The target is the bacterial molybdopterin synthase sulfur carrier subunit.

Target sequence: MKITVKLFATLREGRGKIIEMECKEGKKIREILHDLKIEEKEVAILLKNGISSKMDVVPSCGDYLSIFPPVGGG

Starting nanobody (VHH), numbered sequentially along the chain: DVQLVESGGGLVQPGGSLRLSCAASGFTFSSYAMGWFRQAPGKEREFIGSISSDGDTKFYAVSEKGRFTISRDNSKNTLYLQMNSLRPEDTAVYYCAADRHIVMRNAAYWGQGTLVTVSS

The two are predicted to dock like this:
């Protein structure tokens, strides 16, 4: 399974803006976040192909995830 | 002692291909994620890609556009980078790295590097 993950704001630190990920079929978004070392509390908005998604969703090959952290100061 | 030794660098023509190897010793290779980085003269070290300890998950910097393939052989304690469609801009010292986590924000171990020169 190949997916694209776009990270915003502080989530980019040490990871980059856009990552191509290749992994096993059936991996949930929650597991992808774990691989990226992104805690669930660091995610305010999660989009799959531009549409709000839940972390227990399994993406399909070619999907594009956008992950936004909570708004706030440092 | 942990050692990561890169090899396979050299001079290659634009459009050519090269396969880099990283031989690992001094730790349980199959328990570590591995990654490739490069540093061109006058530039900061740049992430290329990483691979999970079991090889099932791979991350790539999107700038490579599928030209590079990372793989590993845990029976040989070896990490690989297959580089295709090489360009002069790919000229750099290439480093392998090891860490417990596939996201190598601050990798635990680094190799000494192998030089890749892409020139006609």
């Amino acid at each position: 399974m190949k997916i694209t993950v776009k990270l915003f704001a502080t989530l980019r630190e040490g990871r980059g803006k856009i990552i191509e990920m290749e992994c096993k079929e059936g991996k949930k978004i929650r597991e992808i976040l774990h691989d990226l070392k992104i805690e669930e509390k660091e995610v305010a908005i999660l989009l799959k192909n531009g549409i709000s998604s839940k972390m227990d969703v399994v993406p399909s090959c070619g999907d594009y995830l956008s992950i936004f952290p909570p708004v706030g100061g440092g | 002692d942990v050692q990561l030794v890169e090899s396979g660098g050299g001079l290659v023509q634009p459009g050519g291909s090269l396969r880099l190897s990283c031989a690992a010793s001094g730790f349980t290779f199959s328990s570590y994620a591995m990654g490739w980085f490069r540093q061109a003269p006058g530039k900061e070290r740049e992430f290329i890609g990483s691979i999970s300890s079991d090889g099932d998950t791979k991350f790539y910097a999107v700038s490579e556009k599928g030209r590079f393939t990372i793989s590993r052989d845990n029976s040989k304690n070896t990490l690989y980078l297959q580089m295709n469609s090489l360009r002069p801009e790919d000229t750099a010292v290439y480093y392998c790295a090891a860490d417990r986590h596939i996201v190598m924000r601050n990798a635990a171990y680094w190799g000494q590097g192998t030089l890749v020169t892409v020139s006609s």

Every structure described here is modelled, and every effect on binding comes from calculation rather than measurement.

## Variant 1: D56L/T57S

Mutating two neighbours in the binder's CDR2, D56L/T57S, greatly reduces predicted binding. In the starting design, D56 forms a salt bridge with target K24, while T57 rests against target M21 and C23 and hydrogen-bonds to K27. Leucine removes the charge and serine removes a methyl group. Either loss could matter, but the variant yields no reliable bound structure to inspect.

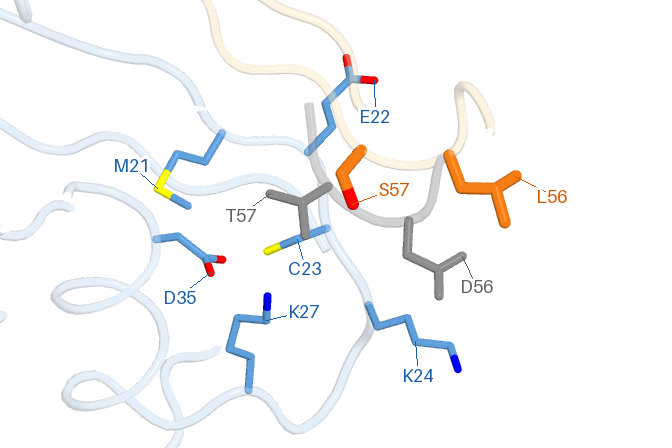
D56L/T57S near target M21, C23, K24 and K27, with old side chains in gray, new ones in orange and target residues in blue. Throughout, dashed lines are the polar contacts of just the one model drawn; some don't hold up in repeat predictions, and the text doesn't count them.

## Variant 2: D56E

The conservative mutation D56E is predicted to be neutral. Glutamate keeps the negative charge on a longer side chain, but it loses the salt bridge and only grazes target E22, C23 and K24. That particular ion pair therefore seems dispensable, at least while an acidic residue remains nearby. The starting design is retained.

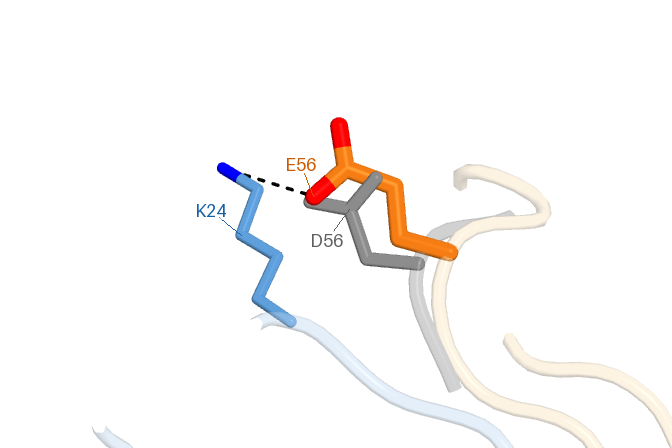
D56E beside target K24.

## Variant 3: T57Q

With T57Q, the nanobody is expected to be a much weaker binder. Glutamine can still form hydrogen bonds, but it is longer and more flexible than threonine, and no dependable binding mode emerges. A plausible reading is that the space beside target M21 and C23 suits a compact side chain.

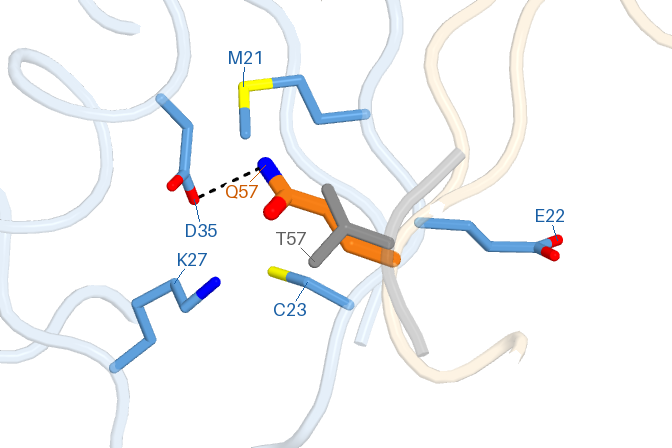
T57Q with target M21, C23 and K27.

## Variant 4: F59V

Predicted binding is unchanged by F59V in CDR2. The phenylalanine ring spans target I19 and M21 on a strand and D35 and L36 on a helix, whereas valine reaches only the strand residues. An aromatic ring appears unnecessary here, since a small aliphatic group does about as well. The mutation is not carried forward.

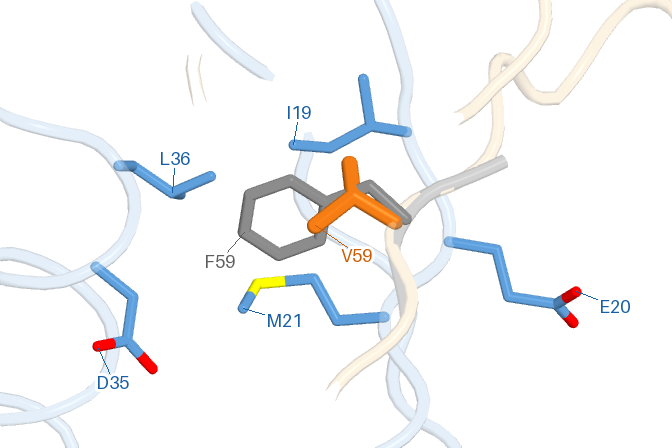
F59V facing target I19, M21, D35 and L36.

## Variant 5: T57H

T57H underperforms the starting design by a wide margin in silico. A rigid imidazole replaces the small threonine that lies against target M21 and C23, and the binder can no longer be placed with confidence. As with glutamine, the ability to hydrogen-bond does not seem to compensate for a different size and shape.

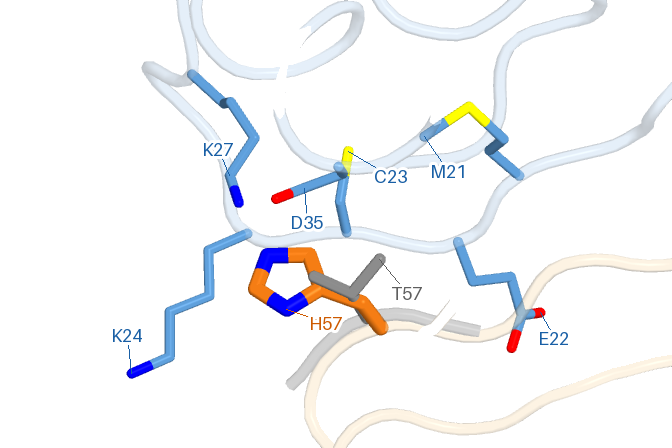
T57H among target M21, C23, K24 and K27.

## Variant 6: K58R/I102R

Placing arginines in CDR2 and CDR3, K58R/I102R, leaves predicted binding about the same. R58 keeps the backbone hydrogen bond to target E22, which requires no particular side chain, but loses the lysine's packing against that residue. Position 102 shifts its contact from target D35 to K37, while binder H101 and V103 disengage from target K37 and L36, respectively. The contacts do not explain why these losses cost so little. Neither mutation is kept.

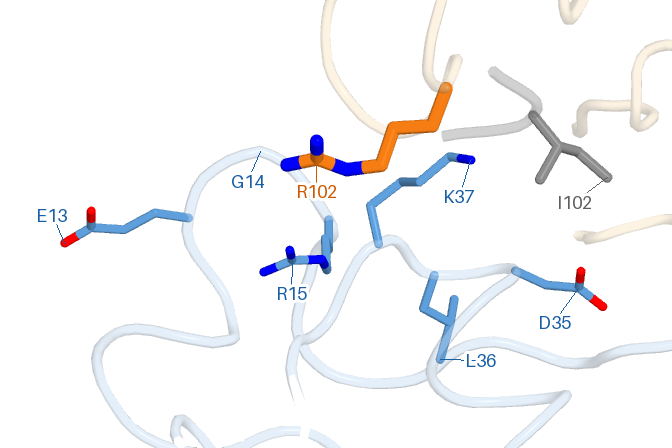
I102R near target D35, L36 and K37.

## Variant 7: T57E/R105W

The pair T57E/R105W, in CDR2 and CDR3, is predicted to be strongly deleterious. Binder R105 originally touches target G14 and lies close to the like-charged R15. Tryptophan would remove that repulsion but add a bulky ring, while glutamate puts a longer, charged group at position 57. No trustworthy complex results. The earlier single mutations make T57E a likely cause, although R105W may contribute.

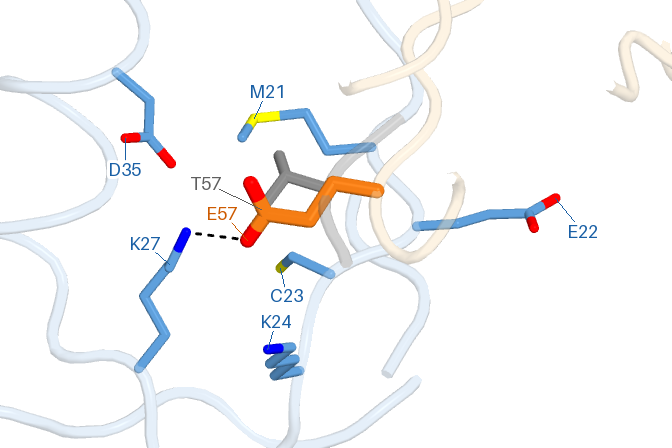
T57E with target M21, E22, C23 and K27.

## Variant 8: F59W/V103T

Combining F59W in CDR2 with V103T in CDR3 gives a far poorer predicted binder. Both original side chains contact target L36. Tryptophan may be too large for the space that phenylalanine occupies, and threonine brings a hydroxyl to a nonpolar contact. With the bound arrangement uncertain, neither explanation can be singled out.

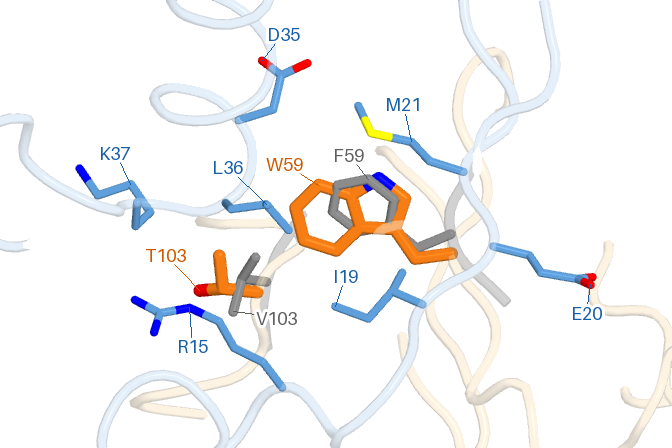
F59W/V103T around target I19, M21 and L36.

## Variant 9: F59L/I102L

Two leucines, F59L/I102L, improve predicted binding. L59 retains target I19, M21 and L36 and gives up only the charged D35, while L102 makes just a glancing contact with D35, where isoleucine was packed. Leucine at 59 may match the hydrophobic patch well, since it reaches the helix that valine misses without the bulk of a ring. Its effect cannot be separated from that of I102L, however. Both mutations are kept, and this becomes the best design so far.

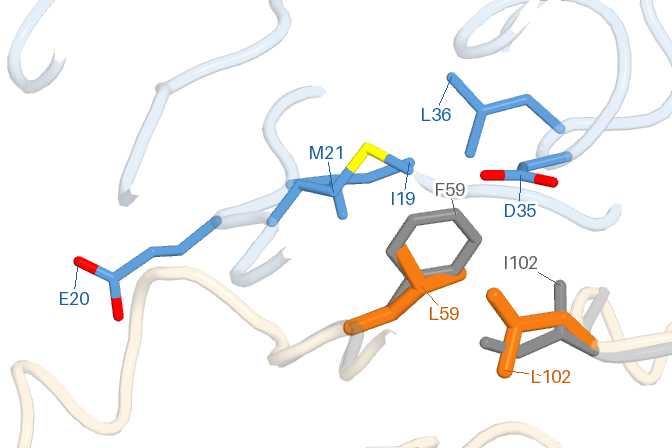
F59L/I102L against target I19, M21, D35 and L36.

## Variant 10: D56L/T57F

Added to the best design so far, D56L/T57F is expected to make a much weaker binder. It removes the acidic partner of target K24 and puts a large ring where threonine meets target M21 and C23. The model offers no convincing placement of the binder, but crowding at 57 would agree with the glutamine and histidine results.

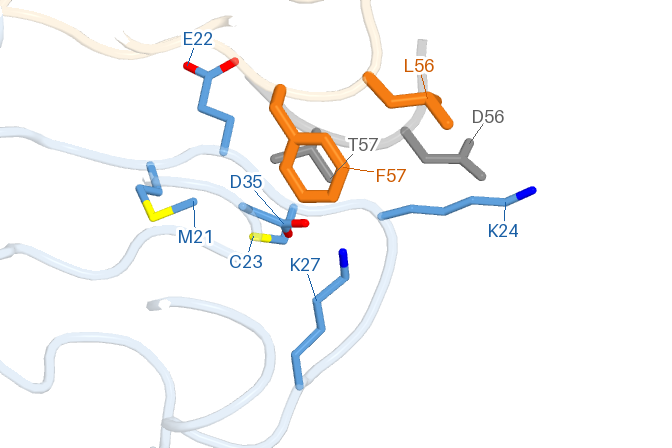
D56L/T57F beside target M21, C23, K24 and K27.

## Variant 11: H101D/R105L

The CDR3 variant H101D/R105L outperforms the best design so far in silico. D101 preserves the histidine's contact with target K37 and adds a salt bridge to it. L105 gives up the arginine's hydrogen bond to the backbone of target E13, but stays against G14 and now packs against R15 without a competing positive charge. Nearby, binder L102 settles onto target D35, and binder V103 reaches target K37.

Both mutations make CDR3 less positive where it faces basic residues, so better charge complementarity is a reasonable explanation, although their separate shares are unknown. The pair is carried forward.

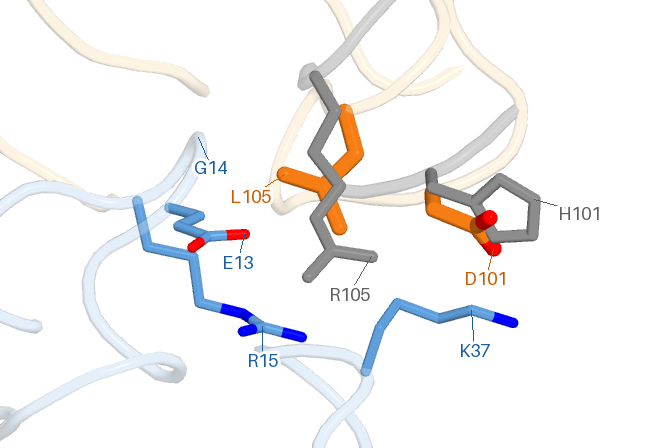
H101D/R105L with target E13, G14, R15 and K37.

## Variant 12: L102F

Predicted binding is sharply reduced by L102F. Leucine lies against D35 on the target helix, whereas the phenylalanine variant has no well-defined bound structure. A broad, rigid ring may fit poorly here. Size alone is a less likely cause, because the long but flexible arginine is tolerated in variant 6.

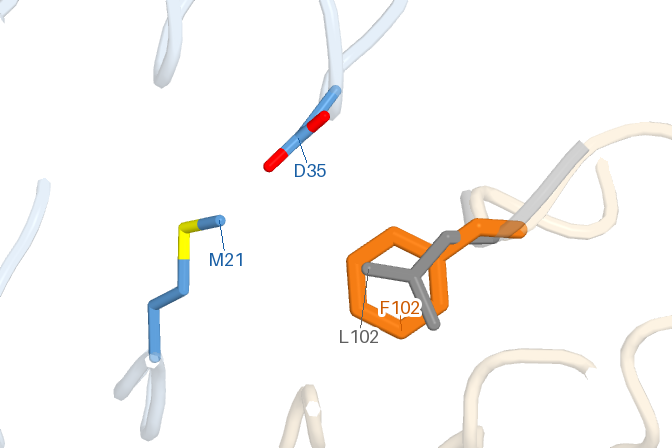
L102F near target M21 and D35.

## Variant 13: L59V/L102V

Shortening two leucines, L59V/L102V, produces a much poorer predicted binder. V102 still touches target D35, and V59 keeps target I19 and M21 but no longer reaches L36. Binder T57 also loses its contact with target M21. Looser packing across strand and helix may account for the result. Valine at 59 is neutral in variant 4, but there it replaces phenylalanine in a different background, with no accompanying mutation at 102. Both leucines stay.

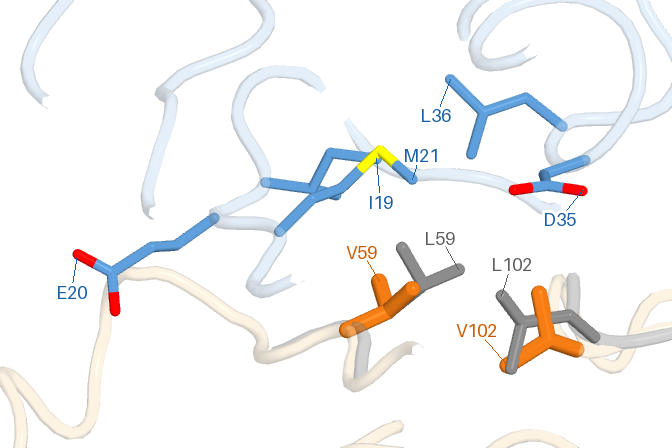
L59V/L102V facing target I19, M21, D35 and L36.

## Variant 14: D101R

The charge reversal D101R is predicted to be highly deleterious. It replaces the salt-bridge partner of target K37 with a longer, positive side chain, and the complex is no longer modelled reliably. Repulsion is the simplest interpretation, though added bulk could also play a part.

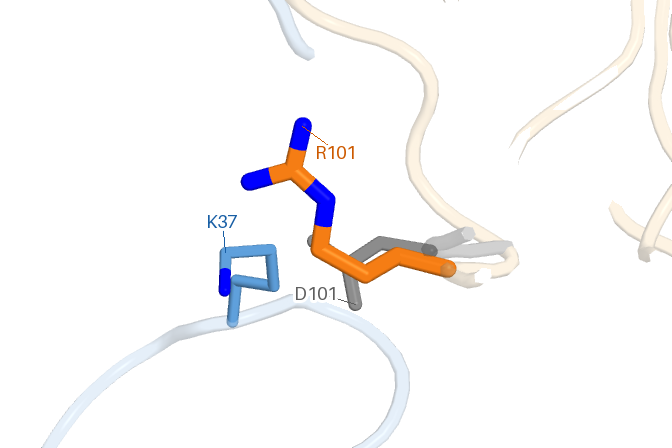
D101R beside target K37.

## Variant 15: T57I/L105W

In silico, T57I/L105W markedly underperforms the best design so far. Isoleucine keeps threonine's branching and its contacts with target M21 and C23, but lacks the hydroxyl and extends to target D35. W105 touches target G14 but not R15, and binder L102 comes away from target D35. The larger side chains may disturb the seating of CDR3, although neither can be blamed individually.

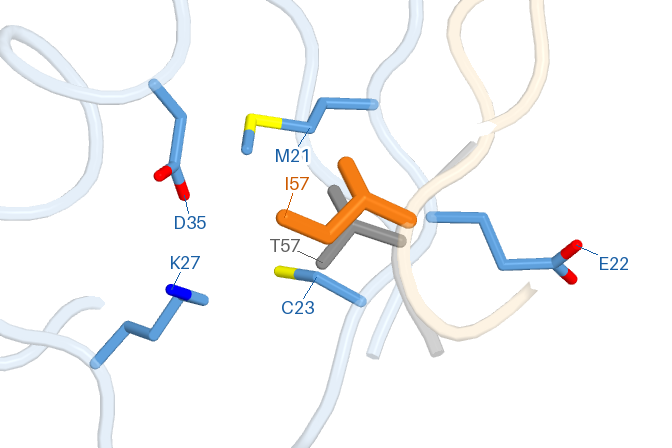
T57I with target M21, C23, K27 and D35.

## Variant 16: K58R/L105W

The K58R/L105W variant is expected to be a far weaker binder. Locally the contacts look favorable: R58 adds a salt bridge to its backbone hydrogen bond with target E22, and W105 hydrogen-bonds to the backbone of target G14 while lying against G14 and R15. Elsewhere, however, binder L102 loses target D35 and binder V103 loses target R15.

This variant and the previous one share both L105W and the loss at 102, which suggests that tryptophan displaces its neighbours in the loop. New contacts at a mutated site need not repay what is lost around it.

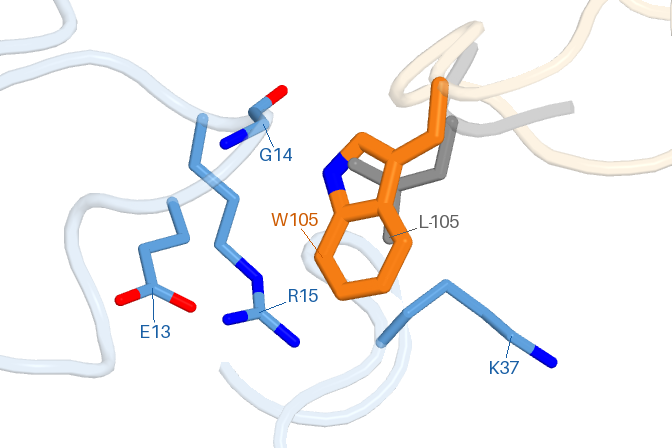
L105W near target E13, G14, R15 and K37.

## Variant 17: V103A

Trimming a CDR3 side chain with V103A gives a better predicted binder. Valine contacts target R15, L36 and K37. Alanine gives up R15 but keeps the others, and its backbone now hydrogen-bonds to the backbone of target D35. Binder L105 also gains contact with target K37. The smaller side chain probably lets the loop approach the helix closely enough for the main chains to meet. The mutation is kept.

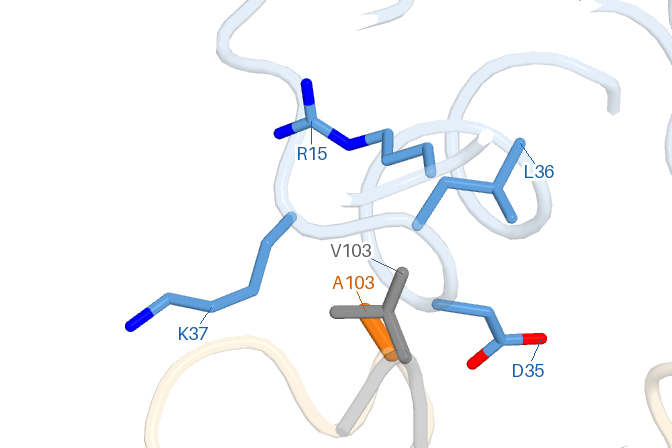
V103A with target R15, D35, L36 and K37.

## The final design

The best design overall is variant 17, which carries F59L/H101D/I102L/V103A/R105L. Its predicted binding is greatly improved over the start, and its interface is modelled with confidence.

Final sequence: DVQLVESGGGLVQPGGSLRLSCAASGFTFSSYAMGWFRQAPGKEREFIGSISSDGDTKLYAVSEKGRFTISRDNSKNTLYLQMNSLRPEDTAVYYCAADRDLAMLNAAYWGQGTLVTVSS

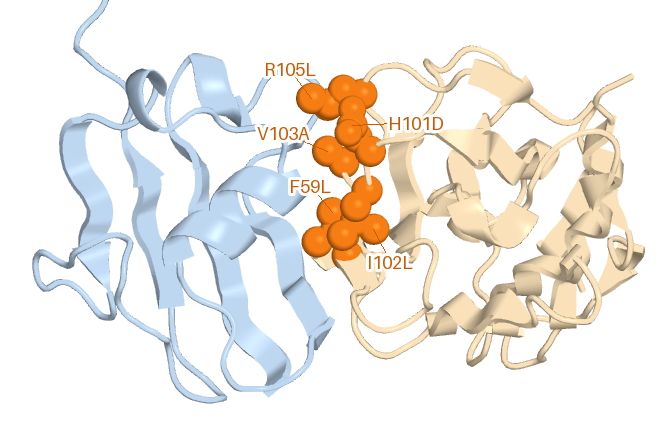
The final complex, with the target in pale blue, the binder in pale orange and the side chains that differ from the start as orange spheres.

## What the target asks of a binder

The predictions favor a binder that engages both a strand and the adjacent helix of the target. Along the strand, binder K58 and framework Y60 form backbone hydrogen bonds with target E22 and E20, and framework V62 covers target I18 and I19. Position 57 favors the compact threonine against target M21 and C23, as every variant that replaces it fares much worse. Position 59 suits a medium-sized aliphatic residue linking target I19 and M21 to L36, and position 56 accepts either acidic residue near target K24.

In CDR3, the favored combination is aspartate at 101 opposite target K37, leucine at 102 against target D35, a small alanine at 103 that allows backbone contact with the helix, and an uncharged leucine at 105 beside target G14 and R15. The predictions argue against a positive charge at 101, against shortening 59 and 102 together, and against phenylalanine at 102. Tryptophan at 59 or 105 also looks best avoided, although it appears only alongside other mutations.